Client: What is the target?

Consultant: It is RsmD from Bacteroidota, a methyltransferase that modifies a guanine in 16S ribosomal RNA.

Client: The target sequence is: MRIVHGELSGRRPLLPKSLDARPTTDTARGALFNILLNRYDFESIRVLDLFSGSGCISYEFASLGCKDITAVERDRIHCEYIRKNIQLLGIPAMRLVQTDVFQFLKKQQPRYNIIFADPPYNHPGLPELPQLIAKSCLCKEEGVFILEHGASNNFANDPGWLEERAYGMVHFSFFRY

My starting design, a 73-residue minibinder, is: DAEEARILARKRKRFEEQAGLIEHLAELGIVTHAYNEAKYADFYEELHRERFGERFTVKVEQVGNVVSFSIYR

Modelled complex:
Amino acid sequence: MRIVHGELSGRRPLLPKSLDARPTTDTARGALFNILLNRYDFESIRVLDLFSGSGCISYEFASLGCKDITAVERDRIHCEYIRKNIQLLGIPAMRLVQTDVFQFLKKQQPRYNIIFADPPYNHPGLPELPQLIAKSCLCKEEGVFILEHGASNNFANDPGWLEERAYGMVHFSFFRY
Amino acid sequence: DAEEARILARKRKRFEEQAGLIEHLAELGIVTHAYNEAKYADFYEELHRERFGERFTVKVEQVGNVVSFSIYR
């Protein structure tokens, strides 16, 4: 896994073995950020990264100049690696919150310009995430929620759905509330 | 030095703007963030312990120019 864009481009974060198996993910992440670069001034936005995993989405935002990134991850080993990468990459813009995403969503007040979520594709809460994000009021009026999912998910009838982009088996659905 | 005092005042203001969010997040789990400014590590440690130390554990780690703070119950 390699950071694709920005000041950290080419840097290789430390990864646990459990996350080291998806070469097509770098391609999909690169494509996603090409879209976002055309839409946002990264230095002026606040970002929430749910189910952060390796932290790679957060590292890309930081590499592109984002100054306010909150990453949420529950897995202790994943969080240990993210903390190491914050040190190694020198990412002051990023804060990590080690907690469960669904608990996180119940108690939040800050509003974000971009909310990204990449739950496990078989996570039983995945189909409900767009509604939970809408109810949480975490997304600013002109903000976007981006959900990574598989081909078997269809969110076109969910409130706020704008569009879907597919890159191989990786799908991104975009929502605005 | 007036310039140094002005720099520290700006850094304190930025810290205070984030402190409420950090405290809220620390109620939910372990919050980790960092500064790429080892020159000011003692200043930031004092701010974190003053703001969070009565209610939370504050763990400080420094590697090179990066100082990290983890805040939790």

Where does it sit?

Consultant: Along an exposed strand of the target that includes R95, L96 and V97. The binder's first strand pairs with that edge, its helix reaches the target's F104, K107 and P110, and its other strands meet the target's Q87. All structures and binding effects here come from prediction, not from laboratory measurement.

Client: With that design as the reference, what does the first step, G to S at position 29, do?

Consultant: It is predicted to impair binding severely. The binder's G29 sits in the loop after the helix, just brushing the target's Q98 and T99, and the serine variant has no reliable placement. Glycine may allow a turn that serine makes difficult.

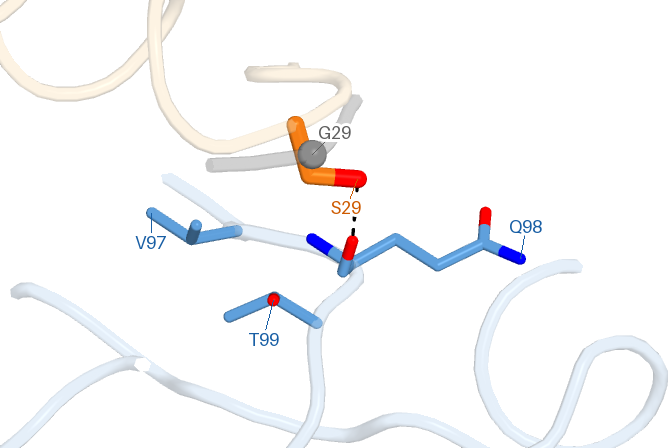
G to S at position 29 near the target's Q98 and T99, with the old side chain gray, the new one orange and target residues blue. These views use one predicted model apiece and draw its polar contacts as dashes; the discussion ignores those that don't recur across predictions.

Client: How about I to D at position 30 with H to Y at position 33?

Consultant: Predicted affinity decreases sharply. The binder's I30 rests against the target's Q98 and shares a backbone hydrogen bond with it, while H33, on the first strand, lies against the target's R95. The variant cannot be placed with confidence. Burying a charge at position 30 could be costly, but either change may be responsible.

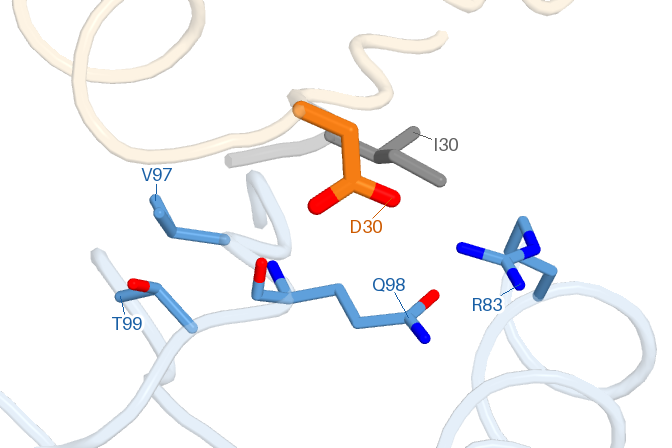
I to D at position 30, overlaid on the earlier pose, near the target's V97, Q98 and T99.

Client: And T to Y at position 32?

Consultant: The modelled interaction gets much stronger, and this becomes the reference. The binder's T32 touches the target's R83 and pairs with the backbone of L96. With tyrosine the binder shifts, and the ring lies against the target's R95 and V97, plausibly a good match for their hydrocarbon portions.

The binder's helix gives up some contacts, including Q18's hydrogen bond to the target's R95. In exchange, its R14 reaches the target's K67 and the backbone of E43, and its E17 forms a salt bridge with the target's R46.

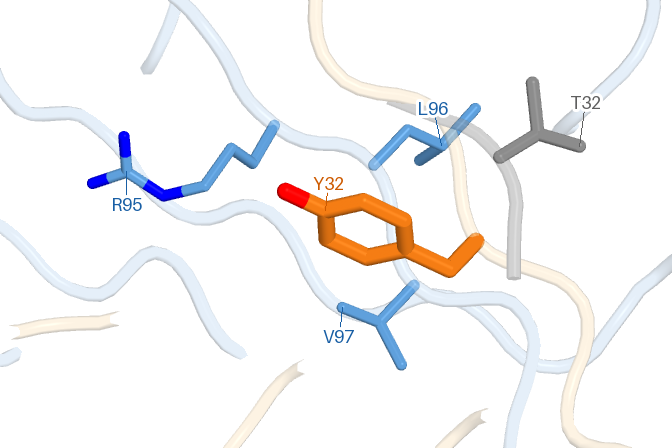
T to Y at position 32, with the old binder overlaid on the new pose, beside the target's R95, L96 and V97.

Client: What happens with V to A at position 66?

Consultant: That is a far poorer predicted binder. V66, on the binder's third strand, sits against the target's G90. The alanine touches the target's Q87 instead, in a different pose. Since glycine has no side chain, valine's bulk may be needed to fill the space beside it.

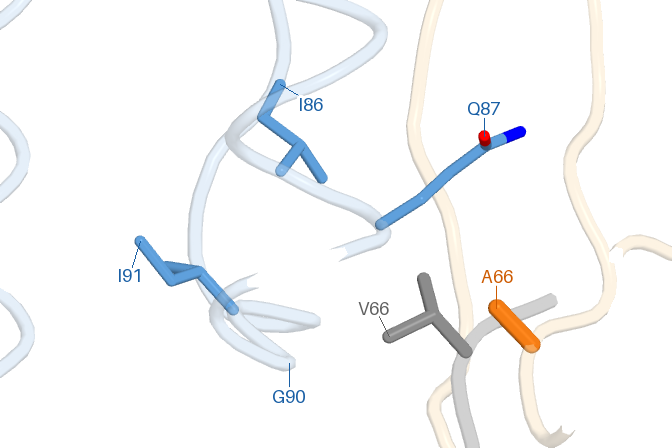
V to A at position 66 near the target's Q87 and G90.

Client: Suppose I combine R to H at position 14 with Y to S at position 35.

Consultant: The pair is predicted to diminish binding greatly. In the reference, the binder's Y35 covers the target's I86 and M94 and pairs with the M94 backbone. The variant docks elsewhere, with S35 at the target's W161 and E164, and H14 against the target's R39 instead of E43 and K67. Losing the ring may loosen the original site, though the changes cannot be separated.

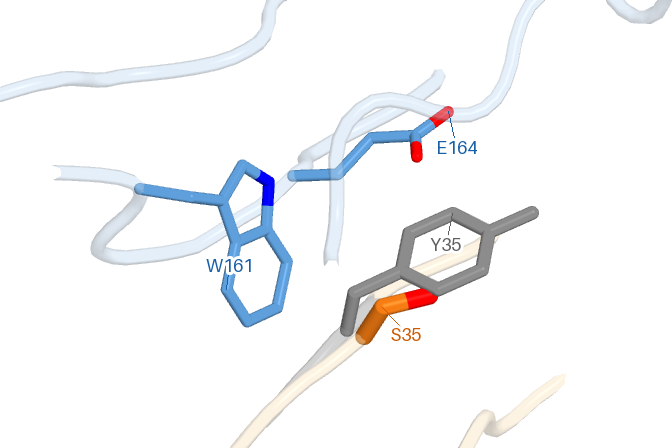
Y to S at position 35, with the old binder overlaid on the new pose, near the target's W161 and E164.

Client: What about E to Q at position 17 and H to K at position 24?

Consultant: Predicted affinity falls steeply, and no dependable pose emerges. Both positions are on the binder's helix. E17 bridges to the target's R46, despite the like charge of D68 nearby, and H24 touches the target's K107. Glutamine cannot make that salt bridge, and lysine would face another positive charge, so either could hurt.

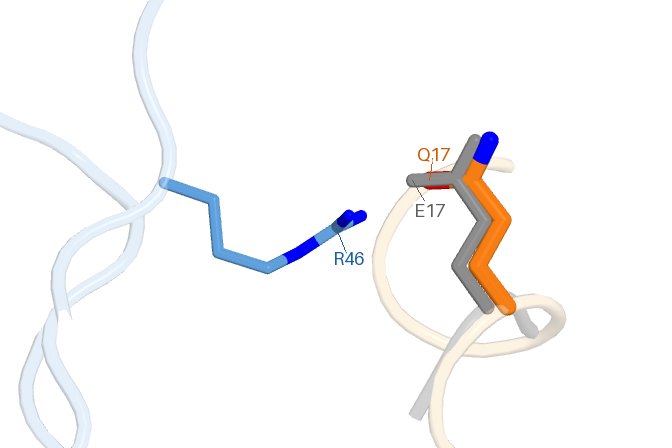
E to Q at position 17, overlaid on the earlier pose, beside the target's R46.

Client: How does Y to F at position 35 fare?

Consultant: The modelled interaction gets weaker. Phenylalanine keeps the contacts with the target's I86 and M94, including the backbone bond, and adds one with R83. However, the binder's R14 loses its hold on the target's E43 and K67. The hydroxyl seems to matter, although the reference's contacts do not show why.

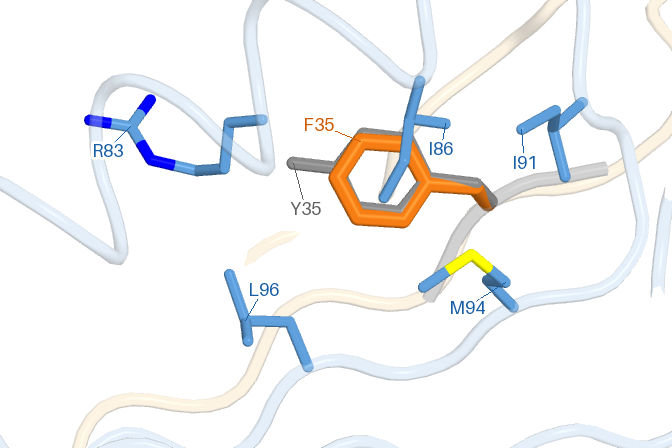
Y to F at position 35 among the target's R83, I86 and M94.

Client: And L to N at position 21 together with H to E at position 24?

Consultant: This is a poorer predicted binder. L21, on the binder's helix, lies against the target's F104 and Q109. Asparagine keeps Q109 and hydrogen-bonds to the Q108 backbone but leaves F104, while E24 stays against the target's K107. The binder's R14 again loses its contacts, although other residues gain some. A polar group may be a poor substitute for leucine beside an aromatic ring, but this step alone cannot assign the loss.

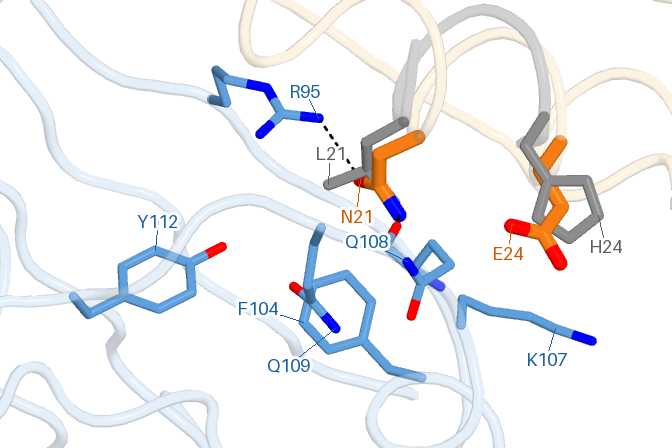
L to N at position 21 and H to E at position 24 near the target's F104, K107, Q108 and Q109.

Client: What does E to V at position 37 do?

Consultant: It is predicted to impair binding heavily. E37, on the binder's first strand, touches the target's P92 and makes a backbone hydrogen bond with it. Valine has no lasting contact, the binder shifts, and its R14 comes away from the target. Valine has the same backbone groups, so the side chain presumably influences how this part of the strand settles.

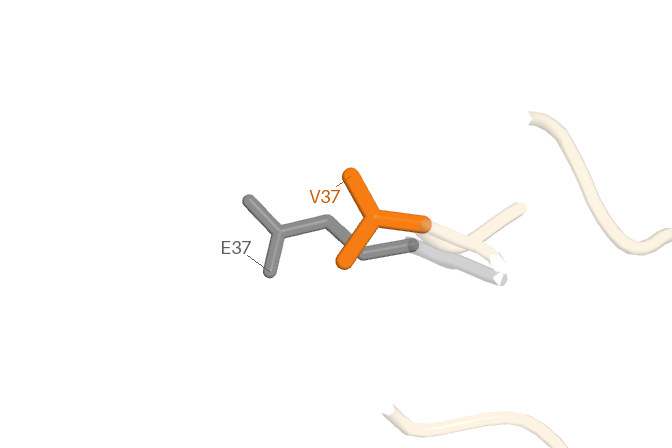
E to V at position 37, with the old binder overlaid on the new pose and no target residue close enough to be drawn.

Client: What of R to Q at position 14 with Y to K at position 35?

Consultant: Predicted affinity decreases by a wide margin, and the pose changes. The binder's K35 leaves the target's I86 and M94 for W161 and E164, forming a salt bridge with the latter. Q14 only grazes the target's R39, having lost E43 and K67. The new salt bridge apparently does not make up for leaving the original site.

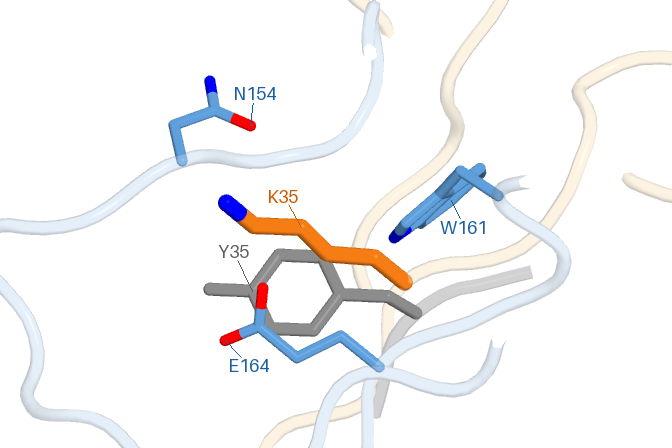
Y to K at position 35, with the old binder overlaid on the new pose, near the target's W161 and E164.

Client: And if I make Y to V at position 35 and V to M at position 63?

Consultant: The modelled interaction becomes far weaker. The binder's V35 also ends up at the target's W161 and E164. On the second strand, V63 touches the target's Q87, whereas methionine finds no stable partner. Every nonaromatic residue tried at position 35 accompanies this relocation, which suggests the ring anchors the binder, though each comes with a second change.

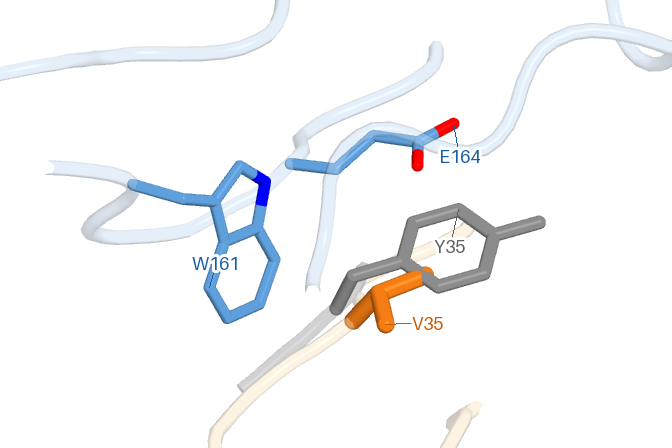
Y to V at position 35, with the old binder overlaid on the new pose, near the target's W161 and E164.

Client: How about E to M at position 37?

Consultant: It is predicted to diminish binding drastically. Where glutamate holds against the target's P92, methionine leaves the whole binder without a trustworthy position. It has similar reach, so side-chain length alone seems insufficient.

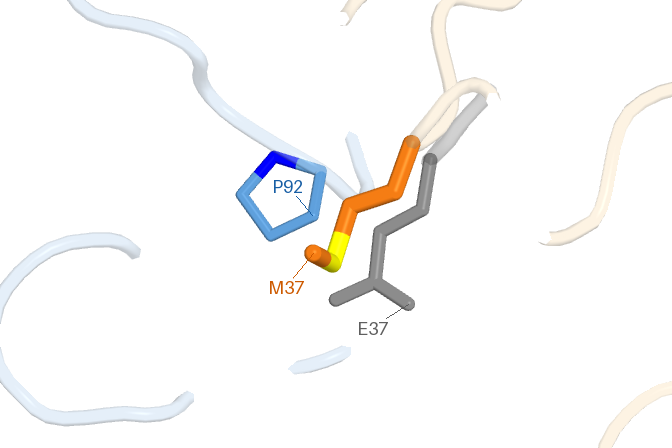
E to M at position 37, overlaid on the earlier pose, beside the target's P92.

Client: What about R to G at position 14 plus L to F at position 21?

Consultant: That makes a much poorer predicted binder. The binder's F21 keeps the target's F104 and Q109 and adds P110. But G14 loses the target's E43 and K67, and the binder's E37 loses its backbone bond to P92. Glycine may destabilize the helix, or the larger ring may displace it.

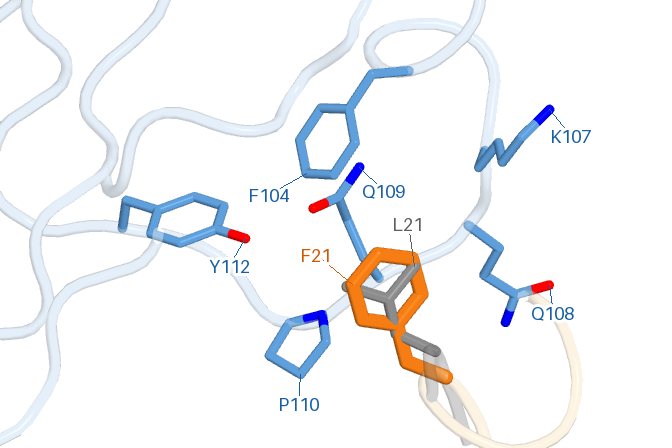
L to F at position 21 near the target's F104, Q109 and P110.

Client: And E to K at position 37?

Consultant: Predicted affinity drops a long way. The binder docks differently, with lysine against the target's W161 instead of P92. Valine, methionine and lysine all remove the negative charge, so that charge may matter, although no salt bridge from E37 explains it.

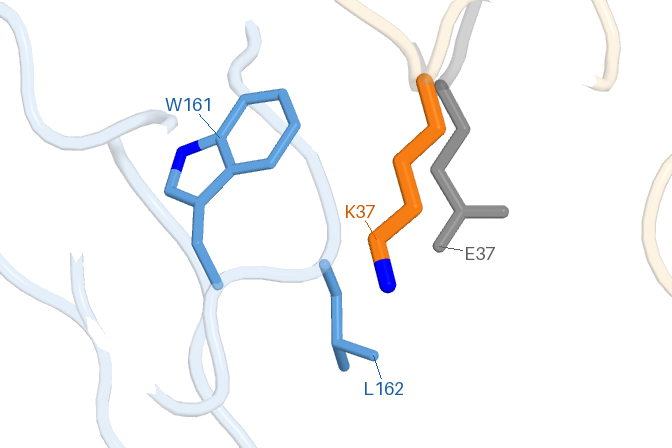
E to K at position 37, with the old binder overlaid on the new pose, near the target's W161 and L162.

Client: What happens with H to E at position 24 on its own?

Consultant: It is predicted to improve binding and becomes the reference. Like histidine, glutamate lies against the target's K107, and the opposite charges probably help, though no salt bridge appears. The binder's L21 now touches K107 too, its H33 hydrogen-bonds to the target's R83, and its Y35 pairs with the target's A93 backbone. The binder loses Y32's contact with R95 and E37's backbone bond to P92. This result points to N21 as the liability in the earlier pair.

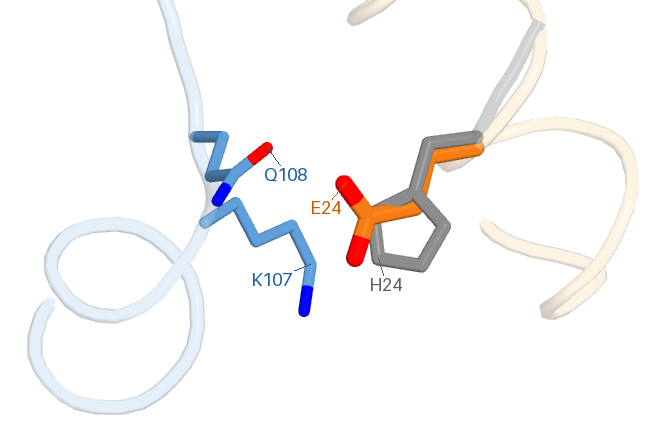
H to E at position 24 beside the target's K107 and Q108.

Client: And Q to Y at position 18 with A to Y at position 34?

Consultant: Together they are predicted to boost binding, and both are kept. On the binder's helix, Q18 touches the target's R95 and P110. Tyrosine retains those and reaches the target's R46 and D68, hydrogen-bonding to both. On the first strand, A34 scarcely meets the target's M94 and R95, while Y34 lies against them.

The binder's R14 trades E43 and K67 for a salt bridge with D68, and its Y32 regains R95, although its H33 loses the hydrogen bond to R83. Both rings plausibly fill spare room, but neither can be credited alone.

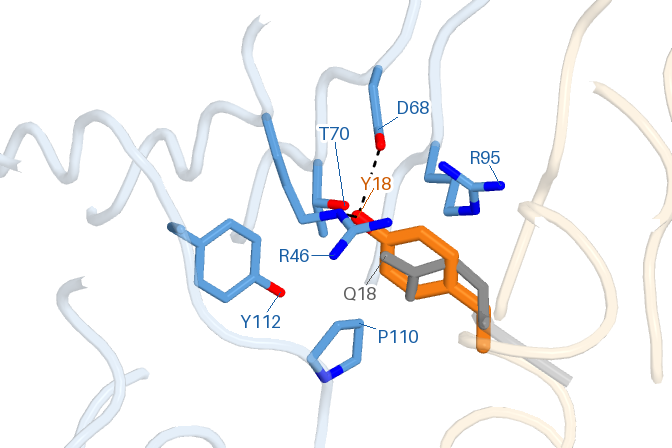
Q to Y at position 18 among the target's R46, D68, R95 and P110.

Client: Which design is best overall?

Consultant: That one, carrying Y18, E24, Y32 and Y34. It is a far better predicted binder than the start, with a confidently modelled interface.

Its sequence is: DAEEARILARKRKRFEEYAGLIEELAELGIVYHYYNEAKYADFYEELHRERFGERFTVKVEQVGNVVSFSIYR

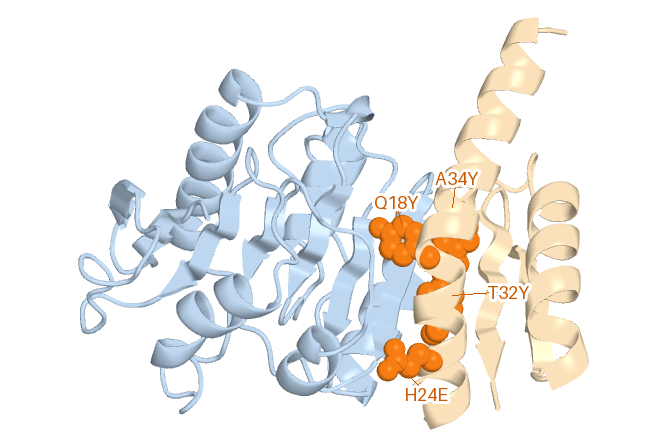
The final complex, with the target pale blue, the binder pale orange and side chains that differ from the start as orange spheres.

Client: So what does this target want from a binder?

Consultant: The predictions favor a strand paired with the target's edge from P92 to Q98, with tyrosines at binder positions 18, 32 and 34 gathered around the target's R95. Position 32 has the clearest individual support. They also favor tyrosine at 35 against the target's R83 and I86, glutamate at 37 by P92, valine at 66 by G90, and glycine in the loop at 29.

On the binder's helix, they favor glutamate at 24 beside the target's K107 and leucine at 21 against F104. R14 and E17 complement the target's D68 and R46, though the evidence for them comes from paired changes. The predictions argue against losing the ring or hydroxyl at 35, removing the acid at 37, shrinking 66, or putting asparagine at 21.